Scientist: Which surface of the target does the binder cover?

Colleague: A mostly helical face of a DUF4219 domain-containing protein from Pentapetalae, where hydrophobic side chains lie between a lysine-rich stretch and several glutamates. Every structure and outcome here is a model's prediction, not a laboratory measurement.

Scientist: The target sequence is: MASNNVPFQVPVLTKSNYDNWSLRMKAILGAHDVWEIVEKGFIEPENEGSLSQTQKDGLRDSRKRDKKALCLLYQGLDEDTFEKVVEATSAKEAWEKLRTSYKGADQVKKVRLKTLRG

The starting design, a 94-residue minibinder, is: DSAEEIRRELEELIEMLADLRDRIDRRIAAAPRSGGRAARKFRRIRRRLEVMSELSEILAEALEDEEVISDPEGRRAARKVIRLLRRAIKKYIQ

Predicted structure:
Amino acid sequence: MASNNVPFQVPVLTKSNYDNWSLRMKAILGAHDVWEIVEKGFIEPENEGSLSQTQKDGLRDSRKRDKKALCLLYQGLDEDTFEKVVEATSAKEAWEKLRTSYKGADQVKKVRLKTLRG
Amino acid sequence: DSAEEIRRELEELIEMLADLRDRIDRRIAAAPRSGGRAARKFRRIRRRLEVMSELSEILAEALEDEEVISDPEGRRAARKVIRLLRRAIKKYIQ
């Protein structure tokens, strides 16, 4: 049943392809059932001792899905880009750092191209 | 290239991360003030090392999967993640 066996073929993020990369990466993360944890994140409690067994199981599942999403994200990054997100402690944080770093750069490039053409 | 090499490299990475976390814990404990600038810097490094350790354990679990182990692309992707993590921690070793 868990035949989602192609978790490691992801697009490579560059300075000029953020919009396309993000759409394709969202689809891949969705196919692996981890887009929700990237989009919404999850709560890391400060005190696990007060959690019920059901809550501990859910937290374990969230951590596992989060780190699986991180593995997928890292595979699409060159070393310079990886350095920008290595400080992130969750897939949501990493995703948002990438968006902030690259969406702005991509928009500046589009404005320059439009100016040169126009 | 072999699954055995990848697992060995990953085991080495996991041990390096544990050693680095121990070193950082000692620096935090030795800091003159627990809320000082040095202690805060060391705590940020510790959190990064914790995330890398968790990610490495997920990767180790993935490498036990027959579909991942038998797929050359899965092995190549695993080596890339290991290489990125090893490069990231080099600055903490010195």

How do they meet?

Colleague: Mainly through the binder's second and fourth helices. Helix 2 lies against target K64, K67, L70, C71 and Y74 and reaches E87 and T89. Helix 4 covers target Q75, E79, F82 and E83. Each mutant is compared with the baseline, the best design so far.

Scientist: What does R87L do in binder helix 4?

Colleague: It ranks higher and becomes the baseline. The arginine forms a salt bridge with target E79, while leucine keeps only the packing against it. Binder R83 also pairs with E79 in the starting design, so a second positive charge may be unnecessary.

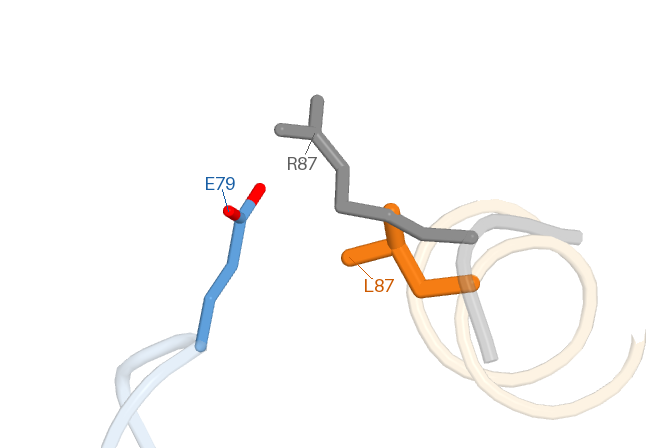
R87L beside target E79, with the old side chain gray, the new one orange and target residues blue. These views use one predicted model apiece and draw its polar contacts as dashes; the text counts only contacts that most of the models share.

Scientist: And L59F, in helix 2?

Colleague: That mutant ranks far lower. Leucine has no consistent target contact, whereas phenylalanine reaches C71. However, binder L55 loses target K67, binder L84 loses Y74, and binder I58 trades K64 for K67. The ring may disturb how both helices sit.

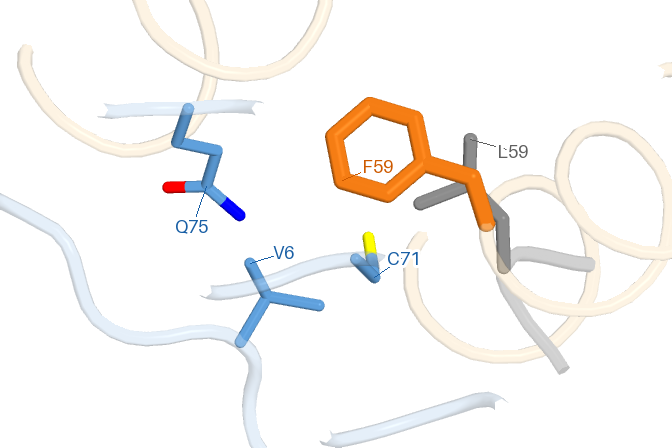
L59F with target V6, C71 and Q75.

Scientist: What about D71W, in a binder loop?

Colleague: Predicted binding is essentially unchanged, so the baseline stays. Neither side chain makes lasting contact with the target, which leaves the large ring little to offer. Binder K91 loses its salt bridge to target E83, at no evident cost.

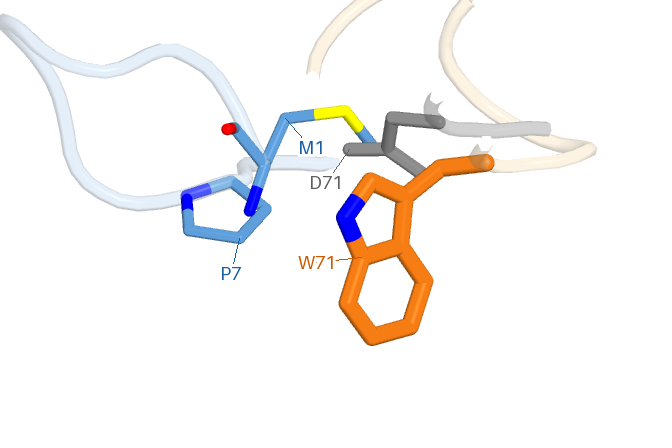
D71W with target M1 and P7.

Scientist: How does R47G fare in helix 2?

Colleague: It underperforms badly in silico. Arginine rests against target T89, and glycine loses that contact. Binder V81 gains target Q75, while the bridge from binder K91 to E83 disappears. Glycine's flexibility may also destabilize the helix.

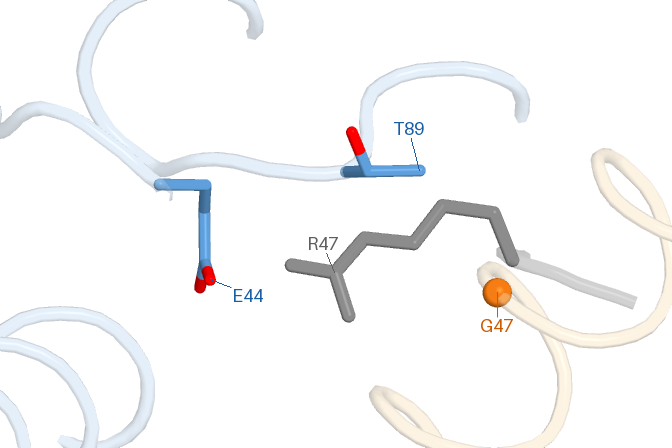
R47G with target E44 and T89.

Scientist: What happens with R79Q and L84F together in helix 4?

Colleague: Predicted binding improves, and both are carried forward. Binder position 79 stays off the target either way. At 84, phenylalanine keeps leucine's contacts with target Y74, E79 and F82 and adds L77. Binder L87 also gains F82, and I58 gains K67. A ring plausibly suits this aromatic patch, though the pair alone cannot apportion credit.

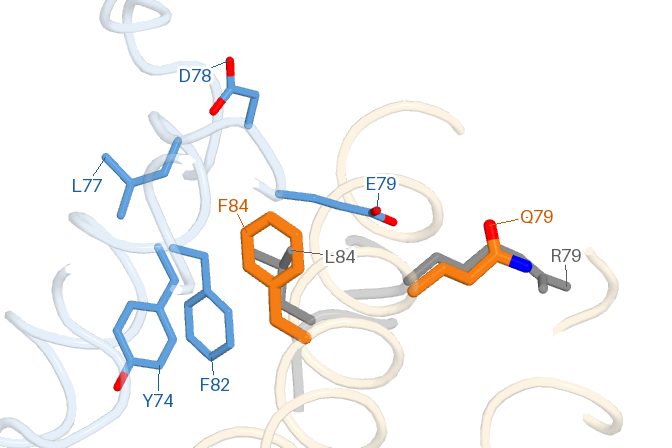
R79Q and L84F with target Y74, L77, D78, E79 and F82.

Scientist: And R48I, in helix 2?

Colleague: It is far less likely to bind, by the model. Arginine lies along target E87 and forms a salt bridge with it; with isoleucine, the binder cannot be placed reliably. A nonpolar, branched side chain seems a poor partner for that glutamate.

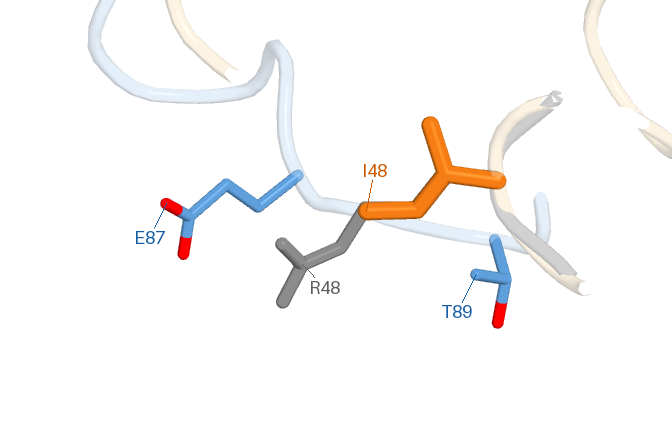
R48I laid onto the baseline's pose, with target E87 and T89.

Scientist: What if F84L restores the leucine?

Colleague: It ranks worse, so phenylalanine stays. Leucine still touches target Y74, E79 and F82 but loses L77. Because binder Q79 remains, this isolates the ring's benefit, which probably comes from covering the patch more fully.

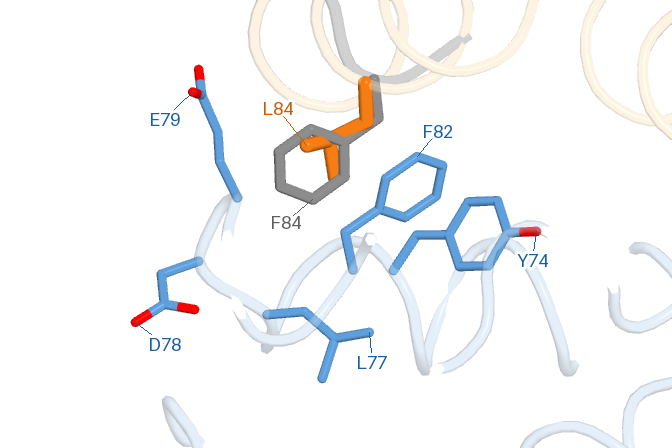
F84L with target Y74, L77, D78, E79 and F82.

Scientist: How about I58V, in helix 2?

Colleague: It outperforms the baseline in silico and replaces it. Isoleucine touches target K64, K67, K68 and C71, while valine keeps just K67 and K68. The shorter side chain may fit more easily against the lysines' hydrocarbon stems, but the contacts alone don't explain the gain.

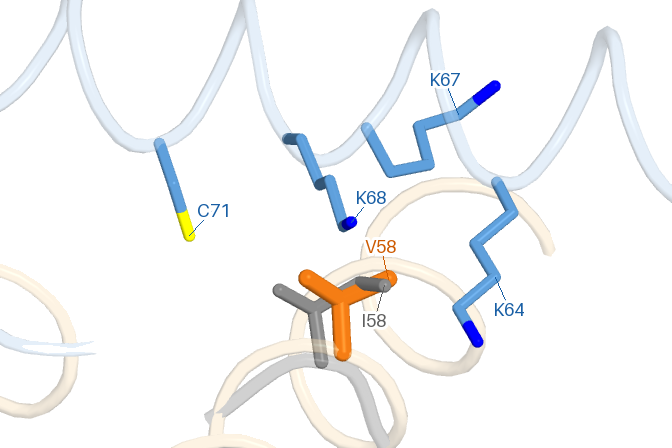
I58V with target K64, K67, K68 and C71.

Scientist: What comes of pairing A77I with L87A in helix 4?

Colleague: Predicted binding is sharply reduced. In the baseline, binder A77 sits against target Q75, and binder L87 against E79 and F82. The mutant has no dependable docked arrangement. Crowding at 77, lost packing at 87, or both could be responsible.

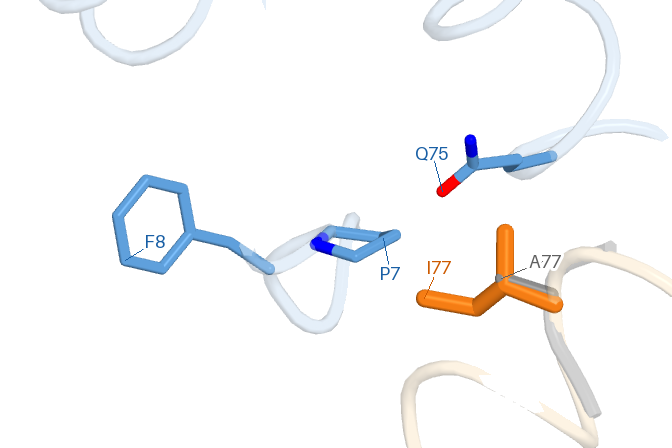
A77I from the double mutant, laid onto the baseline's pose, with target P7, F8 and Q75.

Scientist: And V51T with L55M, in helix 2?

Colleague: This mutant ranks better and is the new baseline. The partners stay the same: target K67 and T89 for position 51, and K67, L70, C71 and Y74 for 55. Binder L85 gains target Y74 and binder K91 gains V86, while binder V68, L87 and Y92 lose contacts with P7, F82 and V86 respectively. Flexible methionine may fit the hydrophobic patch better, and threonine may suit its polar neighbors, but neither mutation is isolated.

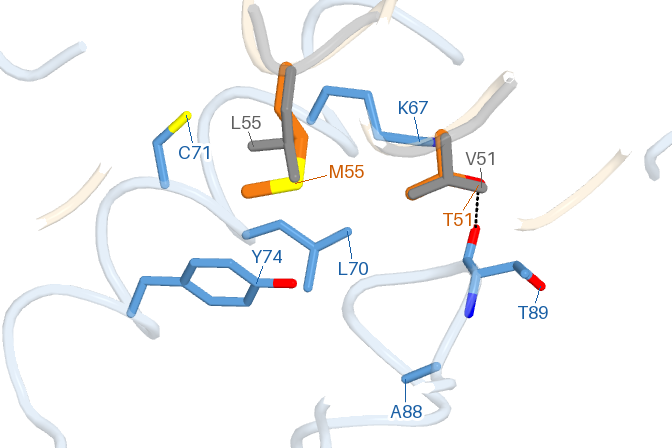
V51T and L55M with target K67, L70, C71, Y74, A88 and T89.

Scientist: What do F84A and A88F do together in helix 4?

Colleague: They rank far worse. Binder F84 spans target Y74, L77, D78, E79 and F82, and alanine retains only F82. The new ring at 88 presses against target F82 and V86, which the alanine there only grazes. It apparently cannot replace the ring at 84, and might do harm of its own.

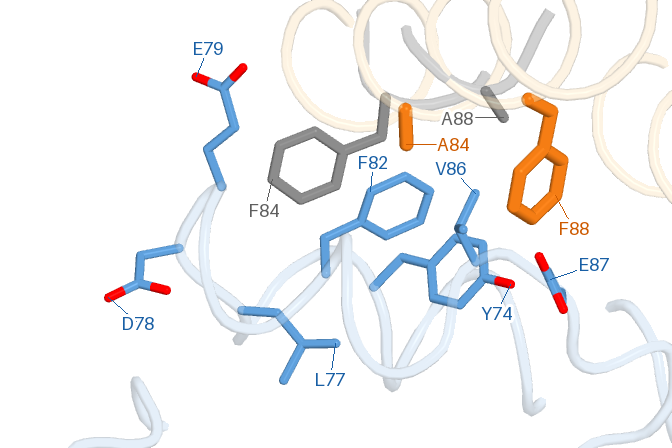
F84A and A88F with target Y74, L77, D78, E79, F82, V86 and E87.

Scientist: What about V68F, in helix 3?

Colleague: The ranking holds about level, so it isn't adopted. Valine has no regular partner, while phenylalanine reaches target M1 and F8. Binder L87 regains F82, but L85 loses Y74 and K91 loses V86. These changes may cancel, or the possibly mobile N-terminus may offer little grip.

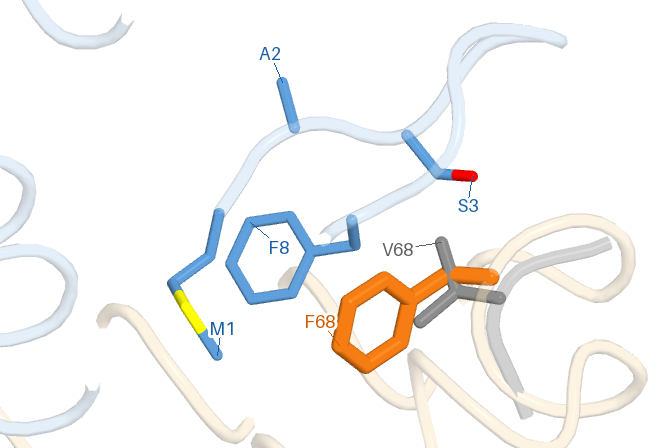
V68F with target M1, A2, S3 and F8.

Scientist: And E73D, in helix 4?

Colleague: It makes no real difference to predicted binding, and glutamate stays. The shorter aspartate keeps the charge and touches target F8 instead of Q9, suggesting that this edge is forgiving.

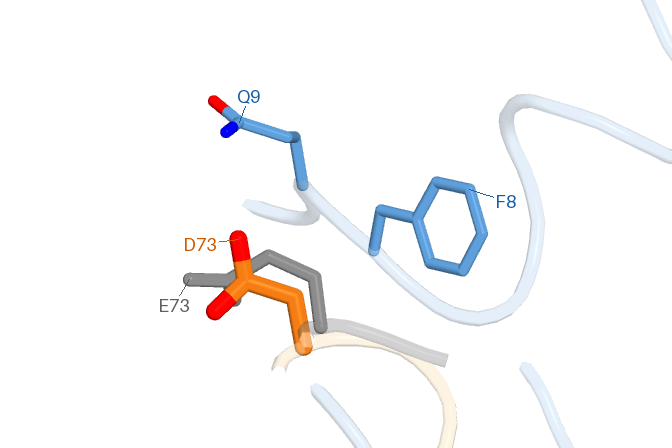
E73D with target F8 and Q9.

Scientist: How does R48H compare?

Colleague: It ranks about the same, leaving arginine in place. Histidine gives up the salt bridge to target E87 but still touches that residue, and adds packing and a backbone hydrogen bond with V86. Binder K91 leaves target E83 and V86 to pair with E87. Such polar replacements may explain why histidine is tolerated and isoleucine is not.

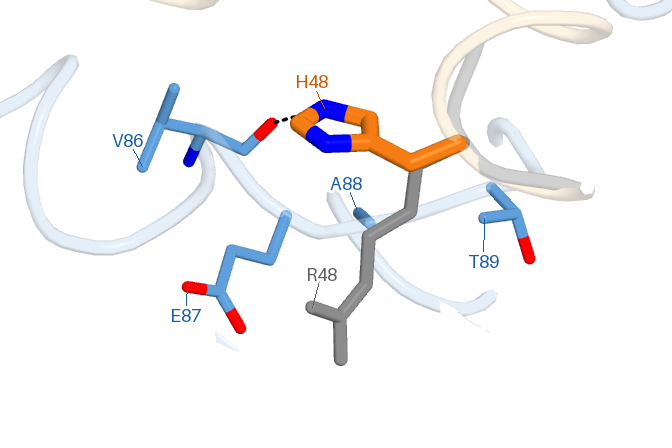
R48H with target V86, E87, A88 and T89.

Scientist: What does L87I do?

Colleague: It is about as likely to bind, by the model, so leucine remains. Isoleucine keeps the contact with target E79 and adds F82. The two similarly sized hydrophobic side chains seem interchangeable here.

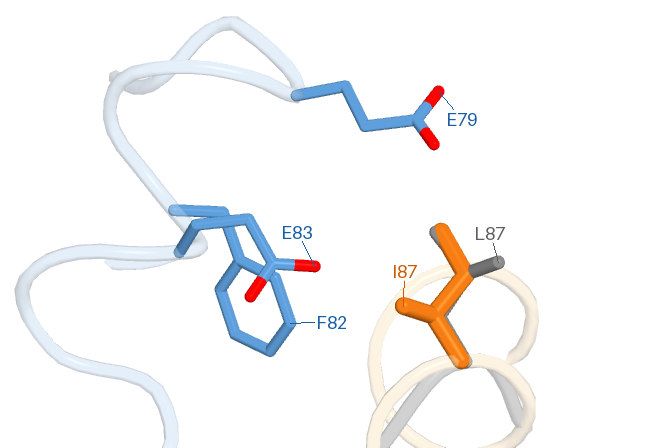
L87I with target E79, F82 and E83.

Scientist: And M55R?

Colleague: Predicted binding drops steeply. Methionine nestles against target K67, L70, C71 and Y74, but with arginine the model cannot settle on a complex. A positive charge is probably costly on a hydrophobic patch beside a lysine.

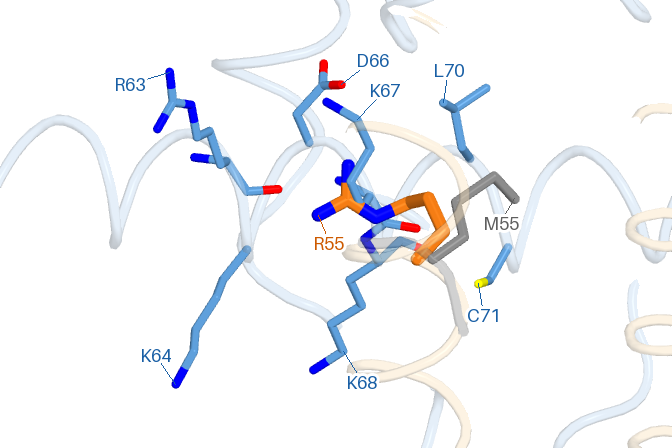
M55R laid onto the baseline's pose, with target R63, K64, D66, K67, K68, L70 and C71.

Scientist: What happens with F84I?

Colleague: It ranks much lower. Isoleucine keeps target Y74 and F82 but loses L77, D78 and E79, and binder K91 lets go of E83 and V86. Taken with the leucine result, this suggests that hydrophobicity is not enough without the ring's breadth.

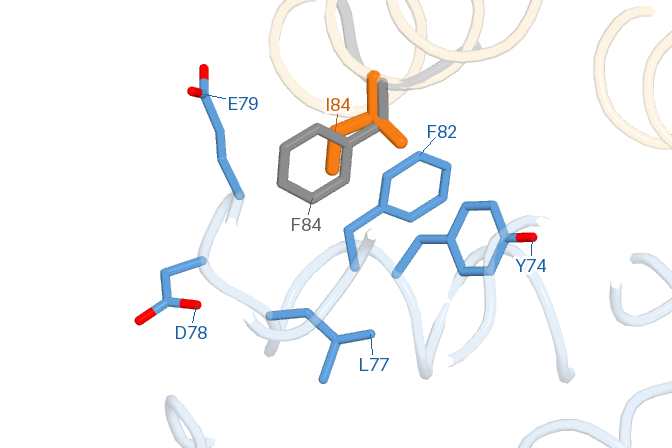
F84I with target Y74, L77, D78, E79 and F82.

Scientist: How does L87Y fare?

Colleague: In silico it roughly matches the baseline, which stays. Tyrosine extends from target E79 to F82 and E83, hydrogen bonding with the latter, while binder Y92 takes over target V86 from K91. As with isoleucine, extra contacts at 87 bring no predicted gain.

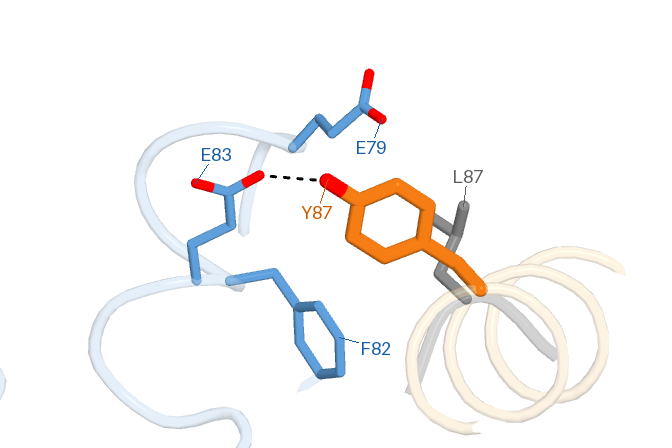
L87Y with target E79, F82 and E83.

Scientist: And R47Y in helix 2 with L85P in helix 4?

Colleague: The pair underperforms by a wide margin in silico. In the baseline, binder R47 just brushes target T89 and binder L85 touches Y74; the mutant's placement is uncertain. Proline lacks the backbone hydrogen a helix needs and could disrupt helix 4, though the tyrosine may contribute too.

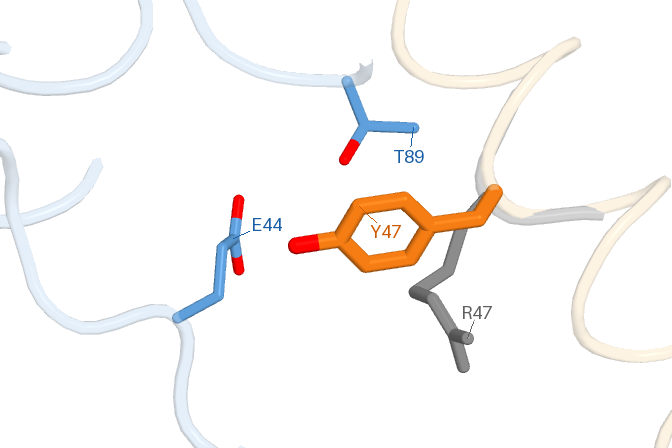
R47Y from the double mutant, laid onto the baseline's pose, with target E44 and T89.

Scientist: Which design is best overall?

Colleague: The one carrying V51T, L55M, I58V, R79Q, L84F and R87L. It ranks far higher than the start, with a confidently predicted interface. Its sequence is: DSAEEIRRELEELIEMLADLRDRIDRRIAAAPRSGGRAARKFRRIRRRLETMSEMSEVLAEALEDEEVISDPEGRRAAQKVIRFLRLAIKKYIQ

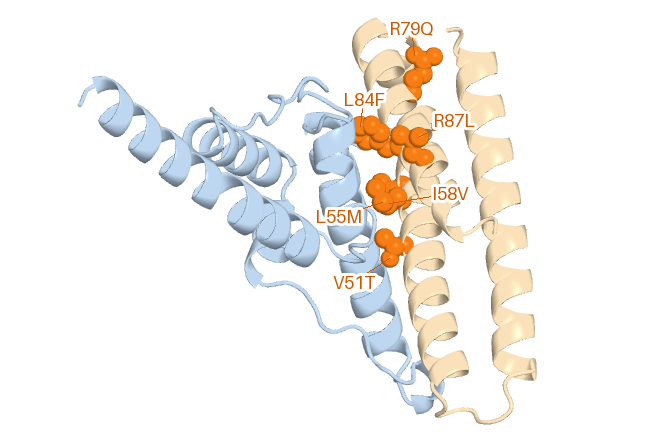
The final complex, with the target pale blue, the binder pale orange and side chains that differ from the start as orange spheres.

Scientist: So what does this target want from a binder?

Colleague: The predictions favor two hydrophobic anchors: phenylalanine at binder 84, across target Y74, L77 and F82, and methionine at 55, against L70, C71 and Y74, as seen alongside threonine at 51. They prefer valine to isoleucine at 58, and an uncharged leucine, isoleucine or tyrosine at 87. Position 48 appears to need a polar partner for the target's E87 region, such as arginine or histidine.

Around the anchors, the modelled charges are complementary. Binder E54 pairs with target R63 and K67, and binder E61 with K64, while binder R83 and K91 pair with target E79 and E83. Binder K80 hydrogen bonds to the backbone of target Q75 and L77.

The predictions disfavor smaller side chains at 84, arginine at 55, isoleucine at 48, phenylalanine at 59 and glycine at 47. Bulk at 77, alanine at 87 and proline at 85 are also suspect, though each appears only alongside another mutation.